Student: The target is a dinitrogenase iron-molybdenum cofactor biosynthesis domain-containing protein from a Hadesarchaea archaeon, possibly a single domain: MRRERRRYIVVRFEHGGIVKRVGERSGCEVSVVRELQPDGLVLGCRHTDLPKVREALKELGVEVLGVSGTIRKAVRKFWSGNAGK

The starting binder is an antibody Fv, numbered sequentially along each chain: VH: DVQLQESGPSLVKPSQTLSLTCSVTGDSITSRGWSWIRKFPGNRLEYMGYVGRSGSTFYNPSLKSRISITRDTSKNQYYLDLNSVTTEDTATYYCANAELTYWGQGTLVTVSA VL: DIVLTQSPATLSVTPGNSVSLSCRASQSIQTALHWYQQKSHESPRLLIKFASSLHSGIPSRFSGSGSGTDFTLSINSVETEDFGMYFCQQSYDENTTFGGGTKLEIK

Structure prediction before any mutation:
């Protein structure tokens, strides 16, 4: 089985269409891997796609809180400090 | 606790502009995006559009030439204007946040001569 | 436009039995599919986000599954307060759309 290195991007969002729009703008496969209350998402992409995905998120005005190699670390490091307000 | 309340006329004549207000309490209107949704007789829901945190908007293409969504941050309110209404615009109108987790009670607007 | 097709249009059930409601998308929407309940004279109530994530405060008898184009809302042991309309909604596209609804009614 081929090993796949992935990156997980914690974002704050305000409306639908984020996955489709960032995928189209970056030309990369991007998925939602976790919903975070109240208005956060964890997006997943291949590590080699990260620069393009980050640039697309910036162009779309999506607030990026952080990036990590694991979902658990991404949530713990970048969401628990911003939760609830 | 975020709360939303629609207000405006319950009866509008054809060719007029339907104007509604959503009053938001429990959060600043600039902290989120905000939407309008309507429900027609027969239980069909239609997403009308949103105004985002930055003030940018999205409008359903079926309404694009007739719809405007604006906000007044000093009043913590946002608005729907729907121009040139017909009887087919009769519906219950809801305000909601952009993620559609918080909804107002809804207000029935009837378009009739 | 992404069309969401819900089936059946009406589902009659005796309280205590379990049911499943279907939502099918006209193209892949990954997991960007959400479920709402709406009772008469009430606003929609969010049940499930992103296909399977139970919203805070929703009873555990509600669950969701699916990805791509086929999605299911399941209600284990239907209770009398569960009767009403159920809608799916996709957020994959900025032009958000809703399904036509399934009416859950007492048999």
């Amino acid at each position: 089985m081929r090993r796949e290195r992935r990156r997980y991007i914690v974002v704050r969002f305000e409306h639908g269409g984020i996955v489709k729009r960032v995928g189209e703008r970056s030309g990369c496969e991007v998925s939602v891997v976790r919903e975070l209350q109240p208005d956060g998402l964890v997006l997943g992409c291949r590590h080699t796609d990260l620069p393009k995905v980050r640039e697309a998120l910036k162009e779309l005005g999506v607030e990026v809180l952080g990036v990590s190699g694991t979902i658990r670390k991404a949530v713990r490091k970048f969401w628990s400090g911003n939760a609830g307000k | 606790d975020v709360q939303l309340q629609e207000s405006g006329p319950s009866l509008v004549k054809p060719s007029q502009t339907l104007s509604l207000t959503c009053s938001v309490t429990g959060d600043s209107i600039t902290s989120r995006g905000w939407s309008w949704i309507r429900k027609f007789p027969g239980n069909r829901l239609e997403y009308m559009g949103y105004v985002g945190r930055s003030g940018s908007t999205f409008y359903n293409p079926s309404l694009k030439s007739r719809i405007s969504i604006t906000r007044d941050t000093s009043k913590n309110q946002y608005y729907l204007d729907l121009n040139s209404v017909t009887t087919e615009d009769t519906a219950t109108y809801y305000c909601a946040n952009a993620e559609l987790t918080y909804w107002g009670q809804g207000t029935l607007v009837t378009v009739s001569a | 436009d992404i069309v969401l097709t819900q089936s059946p249009a009406t589902l009659s059930v005796t309280p205590g039995n379990s049911v499943s409601l279907s939502c099918r998308a006209s193209q892949s929407i990954q997991t960007a599919l959400h479920w709402y309940q709406q009772k008469s004279h009430e606003s929609p109530r969010l049940l499930i986000k992103f296909a399977s994530s139970l919203h805070s405060g929703i009873p555990s008898r509600f669950s969701g599954s699916g990805s791509g184009t086929d999605f299911t809302l399941s209600i284990n042991s239907v209770e009398t307060e569960d009767f009403g309309m159920y809608f799916c909604q996709q957020s994959y596209d900025e032009n958000t759309t809703f399904g036509g609804g399934t009416k859950l009614e007492i048999k």

Where do they meet?

Tutor: Structures and binding effects here all come from computed predictions of the interface, not measurements. Residues without a chain label belong to the target.

The site includes a loop from F13 to G17, the acids E14, E35 and D39, and the basic helix residues K20 and R21. Heavy-chain Y50 hydrogen-bonds to H15, while heavy-chain R53 pairs with E14 and D39. Light-chain F50 lies against V32, E35 and L41, and light-chain K49, D93 and E94 form salt bridges with E35, K20 and R21 respectively.

Student: What happens in the first trial, with heavy-chain R32V and A98Y?

Tutor: It scores far below the start, which remains the current lead. Originally, heavy-chain R32 grazes P38, and heavy-chain A98 grazes E14 and H15. The variant cannot be placed reliably, so crowding of the loop by tyrosine is only a possibility.

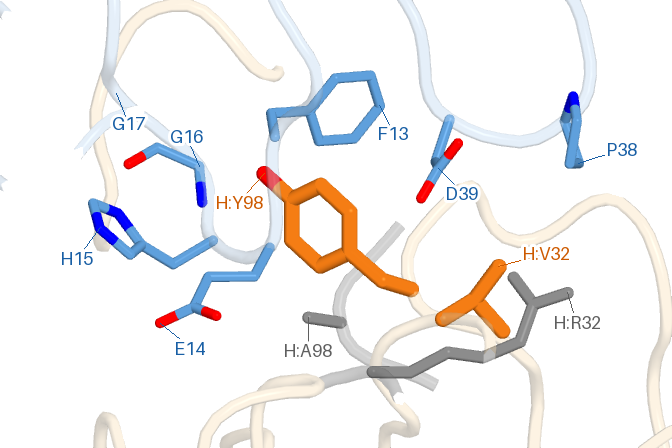
Heavy-chain A98Y and R32V near E14, H15 and P38, with old side chains gray, new ones orange and target residues blue. Throughout, dashed lines are the polar contacts of just the one model drawn; the text counts only contacts that most of the models share.

Student: What about heavy-chain S31R and E99R with light-chain T31V and E94R?

Tutor: This is predicted to bind more tightly, and all four substitutions enter the current lead. In CDR-H3, heavy-chain E99 sits near the like-charged D39. Arginine there instead forms a salt bridge with E35 and hydrogen-bonds to the L36 and G40 backbone. Light-chain R94 gives up the R21 salt bridge but gains a backbone hydrogen bond with H15, and the other two make only glancing contact. Matching the acidic patch plausibly helps, though no substitution is isolated.

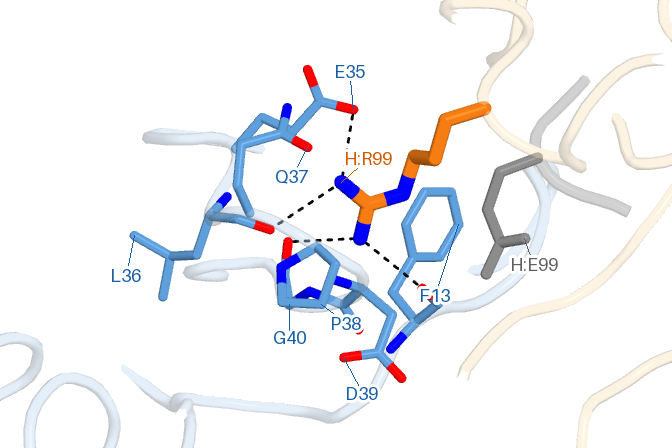
Heavy-chain E99R with E35, L36, D39 and G40.

Student: And heavy-chain S54A with light-chain F50Y, S91L and Y92G?

Tutor: Predicted binding is much weaker. In the current lead, light-chain F50 covers V32 and L41, light-chain S91 and Y92 bond to the G17 backbone, and that tyrosine also rests on V19 and K20. Heavy-chain S54 has no stable contact. Glycine may cost packing and loosen CDR-L3, but the variant has no dependable pose to show this.

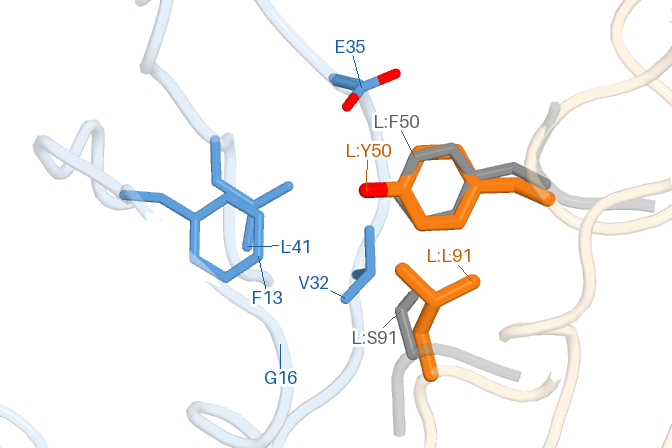
Light-chain F50Y and S91L, overlaid on the earlier pose, near G16, V32, E35 and L41.

Student: How do heavy-chain R99D and light-chain D93A fare?

Tutor: They score far below the current lead, and their placement is uncertain. Both remove a salt-bridge partner, for E35 and K20 respectively. The aspartate also returns negative charge to the acidic patch, which probably repels it.

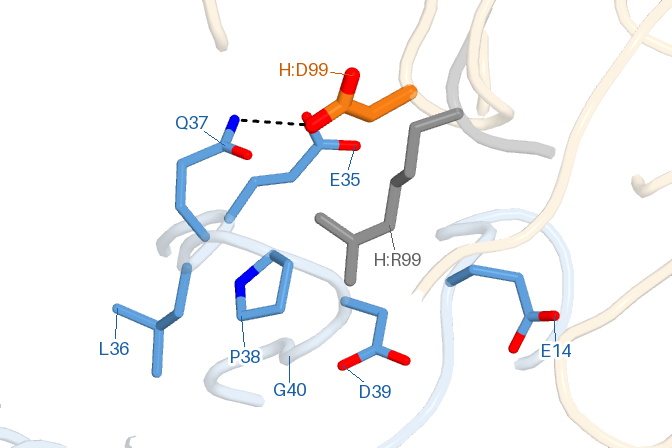
Heavy-chain R99D with E14, E35 and D39.

Student: What do heavy-chain G33D and F58Y do?

Tutor: They are predicted to improve binding, and both join the current lead. Where glycine has no lasting contact, heavy-chain D33 in CDR-H1 packs against E14, makes a backbone hydrogen bond with it and bonds to H15. Neighbouring heavy-chain R32 gains a D39 salt bridge, although heavy-chain R53 loses some contact with E14. The gains may outweigh having two acids close together. Heavy-chain position 58 has no steady contact either way, but its contribution is not separated.

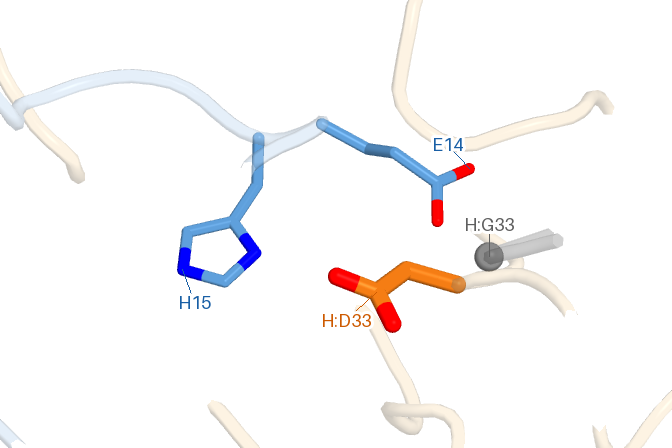
Heavy-chain G33D beside E14 and H15.

Student: Next is heavy-chain A98L with light-chain F50E, S91G and Y92F.

Tutor: That is predicted to bind much more weakly, with no trustworthy pose. Heavy-chain A98 now fits against E14 and H15, where leucine may be too large. Light-chain F50E replaces a ring lying on V32 and E35 with a potentially repelled acid. The other substitutions alter residues contacting G17, V19 and K20, so the cause stays open.

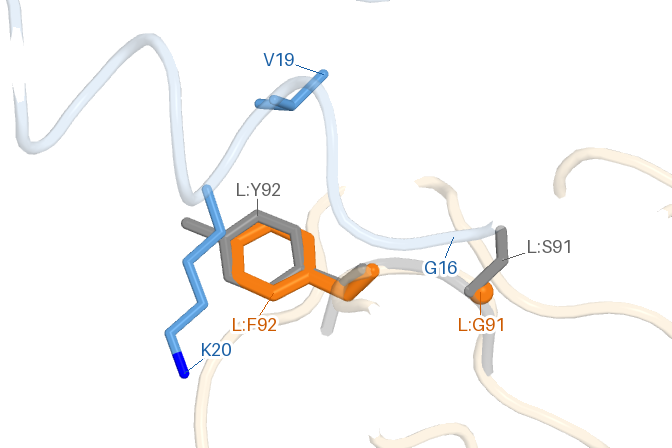
Light-chain Y92F and S91G, overlaid on the earlier pose, near G16, V19 and K20.

Student: And heavy-chain A98G with light-chain S91G?

Tutor: The pair is predicted to impair binding greatly. Without its methyl group, heavy-chain position 98 only brushes E14 and H15, while light-chain G91 keeps the G17 backbone bond. Lost packing and more flexible loops could both contribute.

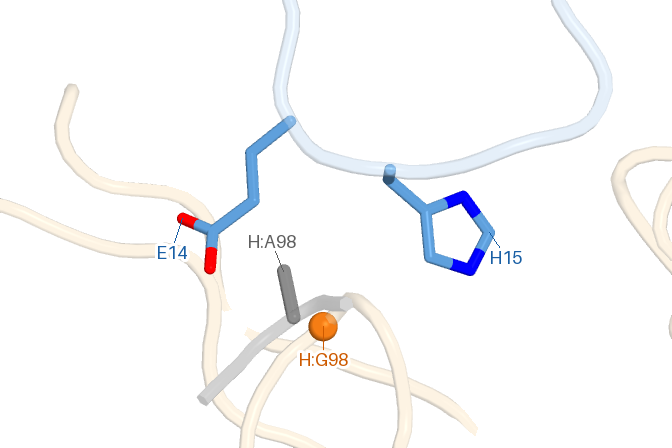
Heavy-chain A98G beside E14 and H15.

Student: What about heavy-chain R99F and light-chain R94K?

Tutor: This trial scores far below the current lead and yields no reliable pose. Phenylalanine cannot reproduce arginine's E35 salt bridge or its side-chain hydrogen bonds to the target backbone. That seems a likelier cause than the light-chain substitution, which conserves the charge beside R21.

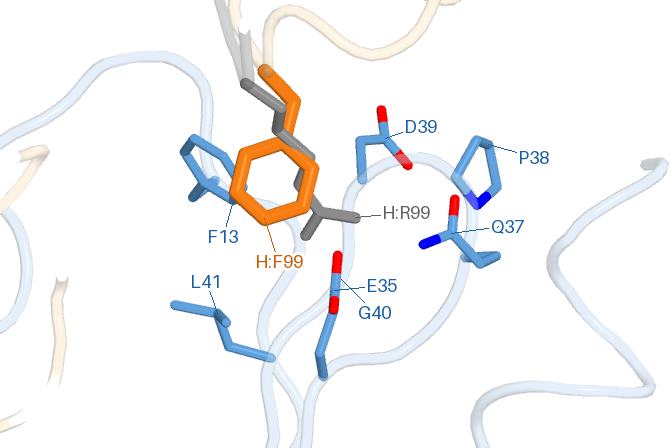
Heavy-chain R99F with F13, E35, D39 and L41.

Student: How do light-chain D93Q and R94D compare?

Tutor: Binding is predicted to be much weaker. The glutamine still touches K20 but loses the salt bridge, while the new aspartate pairs with R21 in place of a like charge. The bridge from heavy-chain R32 to D39 also disappears. Apparently, complementing R21 does not cover these losses.

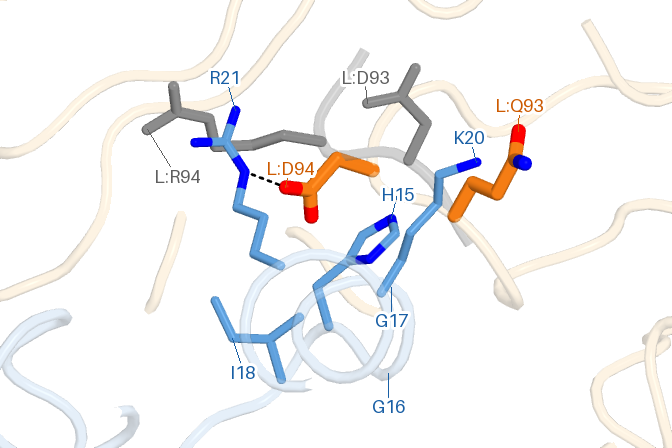
Light-chain R94D and D93Q with G17, K20 and R21.

Student: What follows from heavy-chain R53Q and light-chain K49R?

Tutor: Predicted binding is about unchanged, and the current lead stays. Light-chain R49, in the framework, preserves the E35 salt bridge. Heavy-chain Q53 loses the bridges to E14 and D39, but also removes a positive charge beside R12, so the effects may cancel.

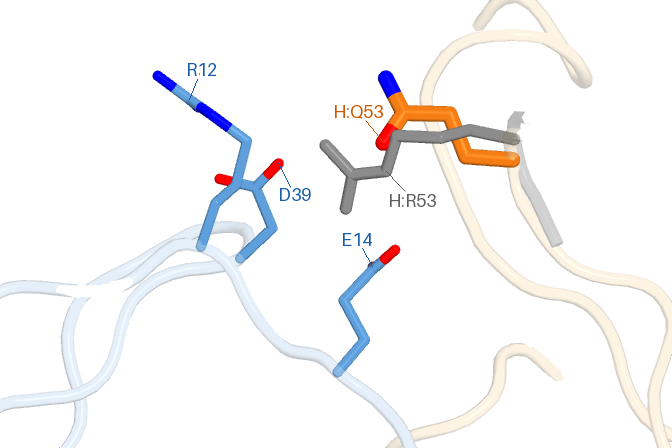
Heavy-chain R53Q with R12, E14 and D39.

Student: And heavy-chain Y50Q with light-chain K49N, S91N and R94Q?

Tutor: These score far below the current lead. Heavy-chain Q50 still hydrogen-bonds to H15 but lacks the ring's packing, and light-chain N49 reduces the E35 salt bridge to a hydrogen bond. Light-chain N91 keeps the G17 bond, while light-chain Q94 only skims R21. Hydrogen bonds alone seem a poor replacement here.

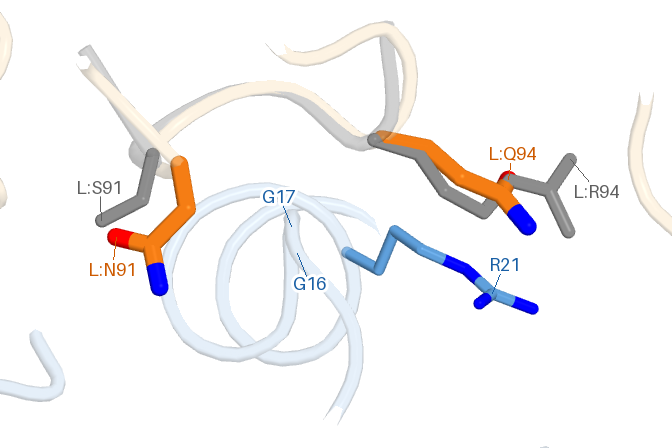
Light-chain R94Q and S91N with G16, G17 and R21.

Student: What about heavy-chain Y50H and R53I, both in CDR-H2?

Tutor: They are predicted to impair binding severely. Histidine hardly reaches H15, isoleucine drops the E14 and D39 salt bridges, and heavy-chain D33 loses its H15 bond. Since losing those bridges is tolerated in the heavy-chain R53Q trial, reduced contact with H15 is the stronger suspect.

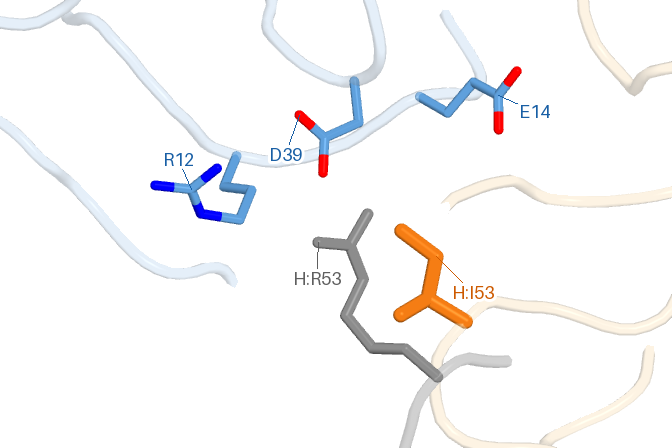
Heavy-chain R53I with R12, E14 and D39.

Student: How does heavy-chain R32V fare with light-chain F50H?

Tutor: This variant is predicted to bind more weakly. Valine retains packing against E14 and P38 but cannot pair with D39. Histidine exchanges phenylalanine's packing on V32 and E35 for a hydrogen bond to E35. Either loss could matter.

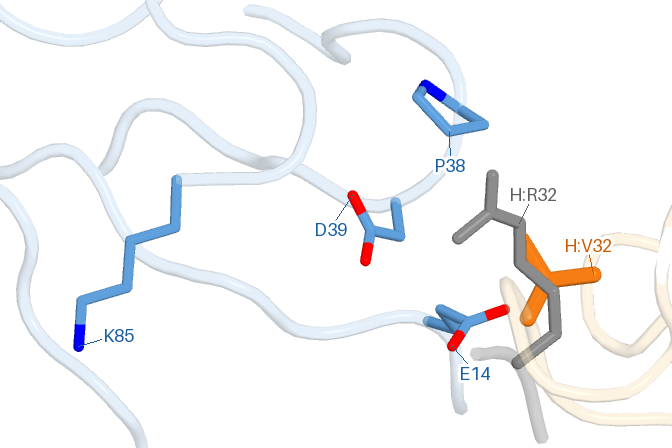
Heavy-chain R32V with E14, P38 and D39.

Student: Next are heavy-chain Y50N and R99A with light-chain R94Y.

Tutor: Together they score far below the current lead. Heavy-chain A99 touches E14 but loses the E35 bridge and backbone bonds, and heavy-chain N50 scarcely meets H15. Light-chain Y94 spreads across F13, H15, G17 and R21, apparently without compensating.

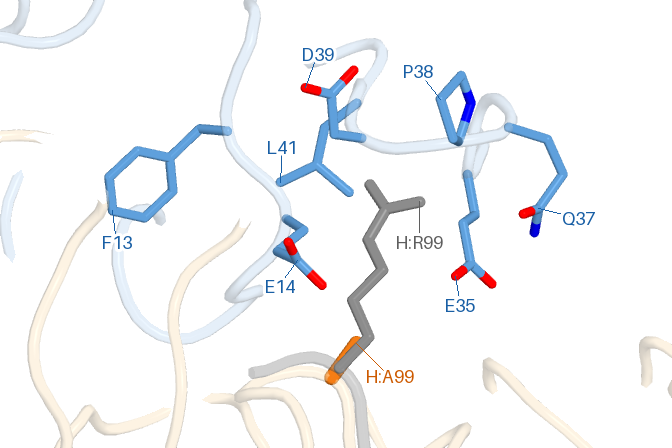
Heavy-chain R99A with F13, E14, E35 and D39.

Student: And heavy-chain D33T and R99E with light-chain K49H and R94E?

Tutor: The prediction is much weaker binding. Heavy-chain T33 loses the hydrogen bonds to E14 and H15, and heavy-chain E99 again puts an acid near D39. With light-chain H49 bonding to Q37 instead, E35 loses its salt bridges. Light-chain E94 restores the R21 pairing, which again seems insufficient.

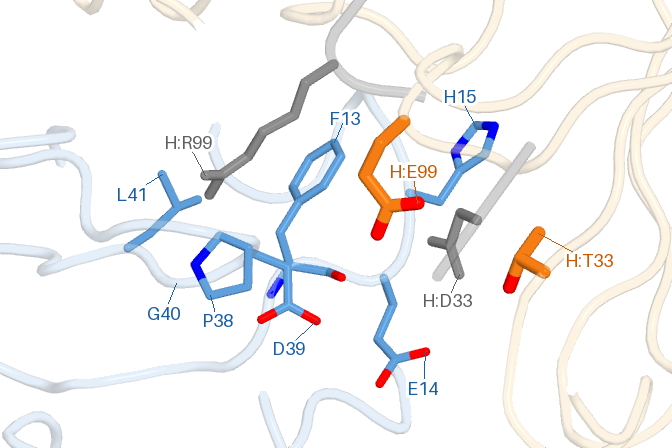
Heavy-chain R99E and D33T with F13, E14, H15 and D39.

Student: What about heavy-chain D33F with light-chain F50I, D93T and R94T?

Tutor: This set is predicted to impair binding substantially. Heavy-chain F33 keeps the E14 backbone bond, and light-chain I50 still covers V32 and E35. However, H15 loses its hydrogen bonds to heavy-chain positions 33 and 50, while the threonines give up the K20 salt bridge and most contact with R21. Those polar losses may explain the drop.

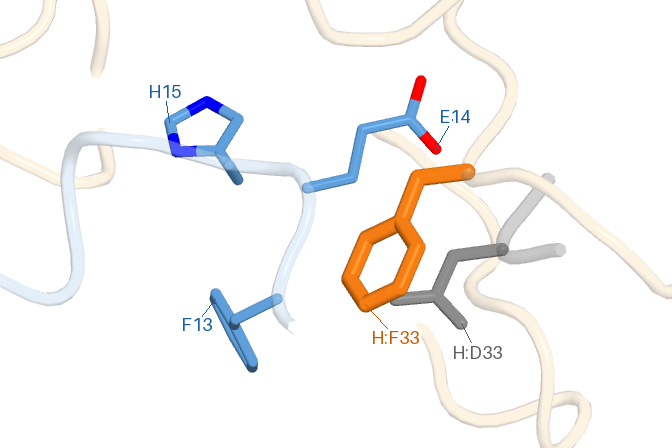
Heavy-chain D33F with F13, E14 and H15.

Student: How do heavy-chain R99F and light-chain S91D do?

Tutor: They score far below the current lead. Phenylalanine lies against E14, E35, D39 and L41 without arginine's salt bridge or hydrogen bonds. Light-chain D91 keeps the G17 bond and adds contact with G16. This suggests that simply filling the acidic patch is not enough.

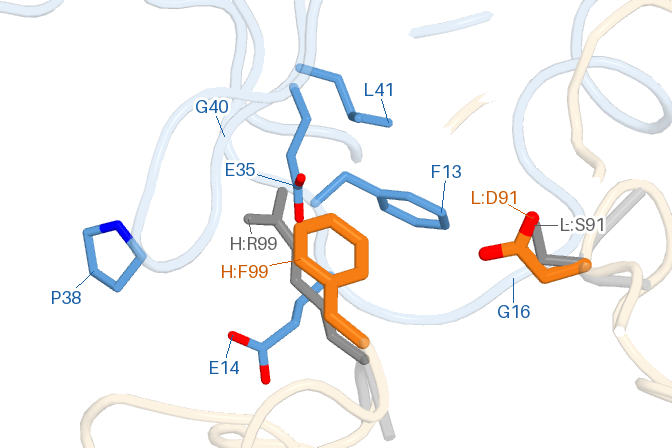
Heavy-chain R99F and light-chain S91D with E14, G16, E35 and L41.

Student: And heavy-chain G52L with light-chain A32E and R94K?

Tutor: This is predicted to bind more tightly and becomes the current lead. Heavy-chain L52 packs against H15, where glycine offers no stable contact. Light-chain E32 newly brushes V19 and V32, and light-chain K94 stays near R21 without packing against it. E14 gains a salt bridge from heavy-chain R32, which leaves D39, and hydrogen bonds with heavy-chain N97 and R99. H15 loses its bonds to heavy-chain D33 and Y50. Closer packing around this loop may be responsible, but no substitution earns sole credit.

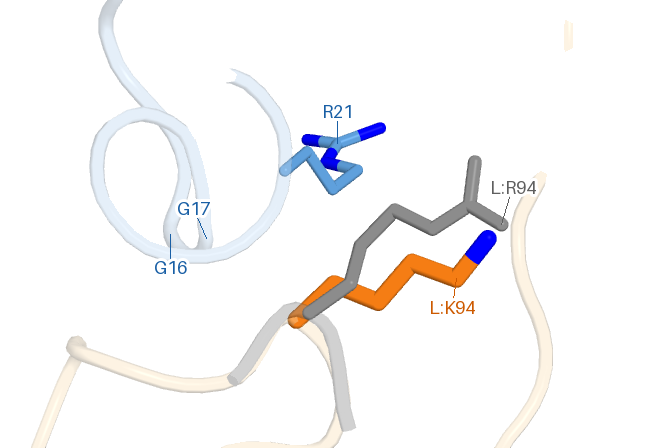
Light-chain R94K with G16, G17 and R21.

Student: Which design is best overall?

Tutor: That last one, which scores far above the start and has a confidently predicted interface: VH: DVQLQESGPSLVKPSQTLSLTCSVTGDSITRRDWSWIRKFPGNRLEYMGYVLRSGSTYYNPSLKSRISITRDTSKNQYYLDLNSVTTEDTATYYCANARLTYWGQGTLVTVSA VL: DIVLTQSPATLSVTPGNSVSLSCRASQSIQVELHWYQQKSHESPRLLIKFASSLHSGIPSRFSGSGSGTDFTLSINSVETEDFGMYFCQQSYDKNTTFGGGTKLEIK

Relative to the start, it carries heavy-chain S31R, G33D, G52L, F58Y and E99R, and light-chain T31V, A32E and E94K.

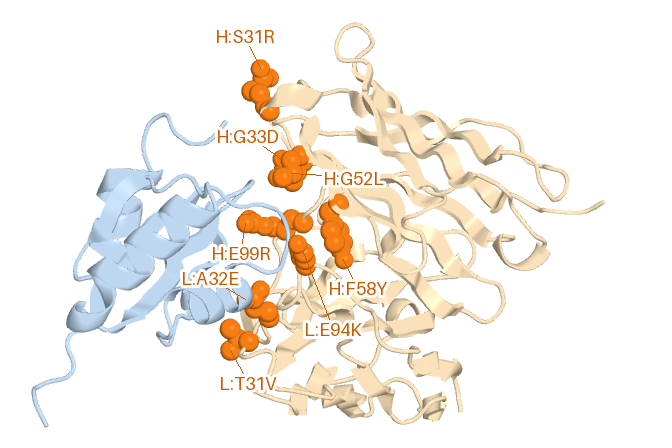
The final complex, with the target pale blue, the binder pale orange and side chains differing from the start as orange spheres.

Student: What does this target want from a binder?

Tutor: Every trial combines substitutions, so individual preferences are inferred. The predictions most consistently favor arginine at heavy-chain 99, pairing with E35 and bonding to nearby backbone. Around E14 and H15, they favor heavy-chain D33 for polar contact, aromatic heavy-chain Y50, hydrophobic heavy-chain L52 and small heavy-chain A98, with heavy-chain R32 reaching a nearby acid. They also favor a positive light-chain 49 for E35, light-chain F50 and Y92 rings over V32 and V19, light-chain S91 at G17, and an acidic light-chain 93 for K20.

The predictions disfavor acidic or nonpolar residues at heavy-chain 99, bulk or glycine at heavy-chain 98, stripping packing from H15, and sacrificing other contacts for a salt bridge with R21.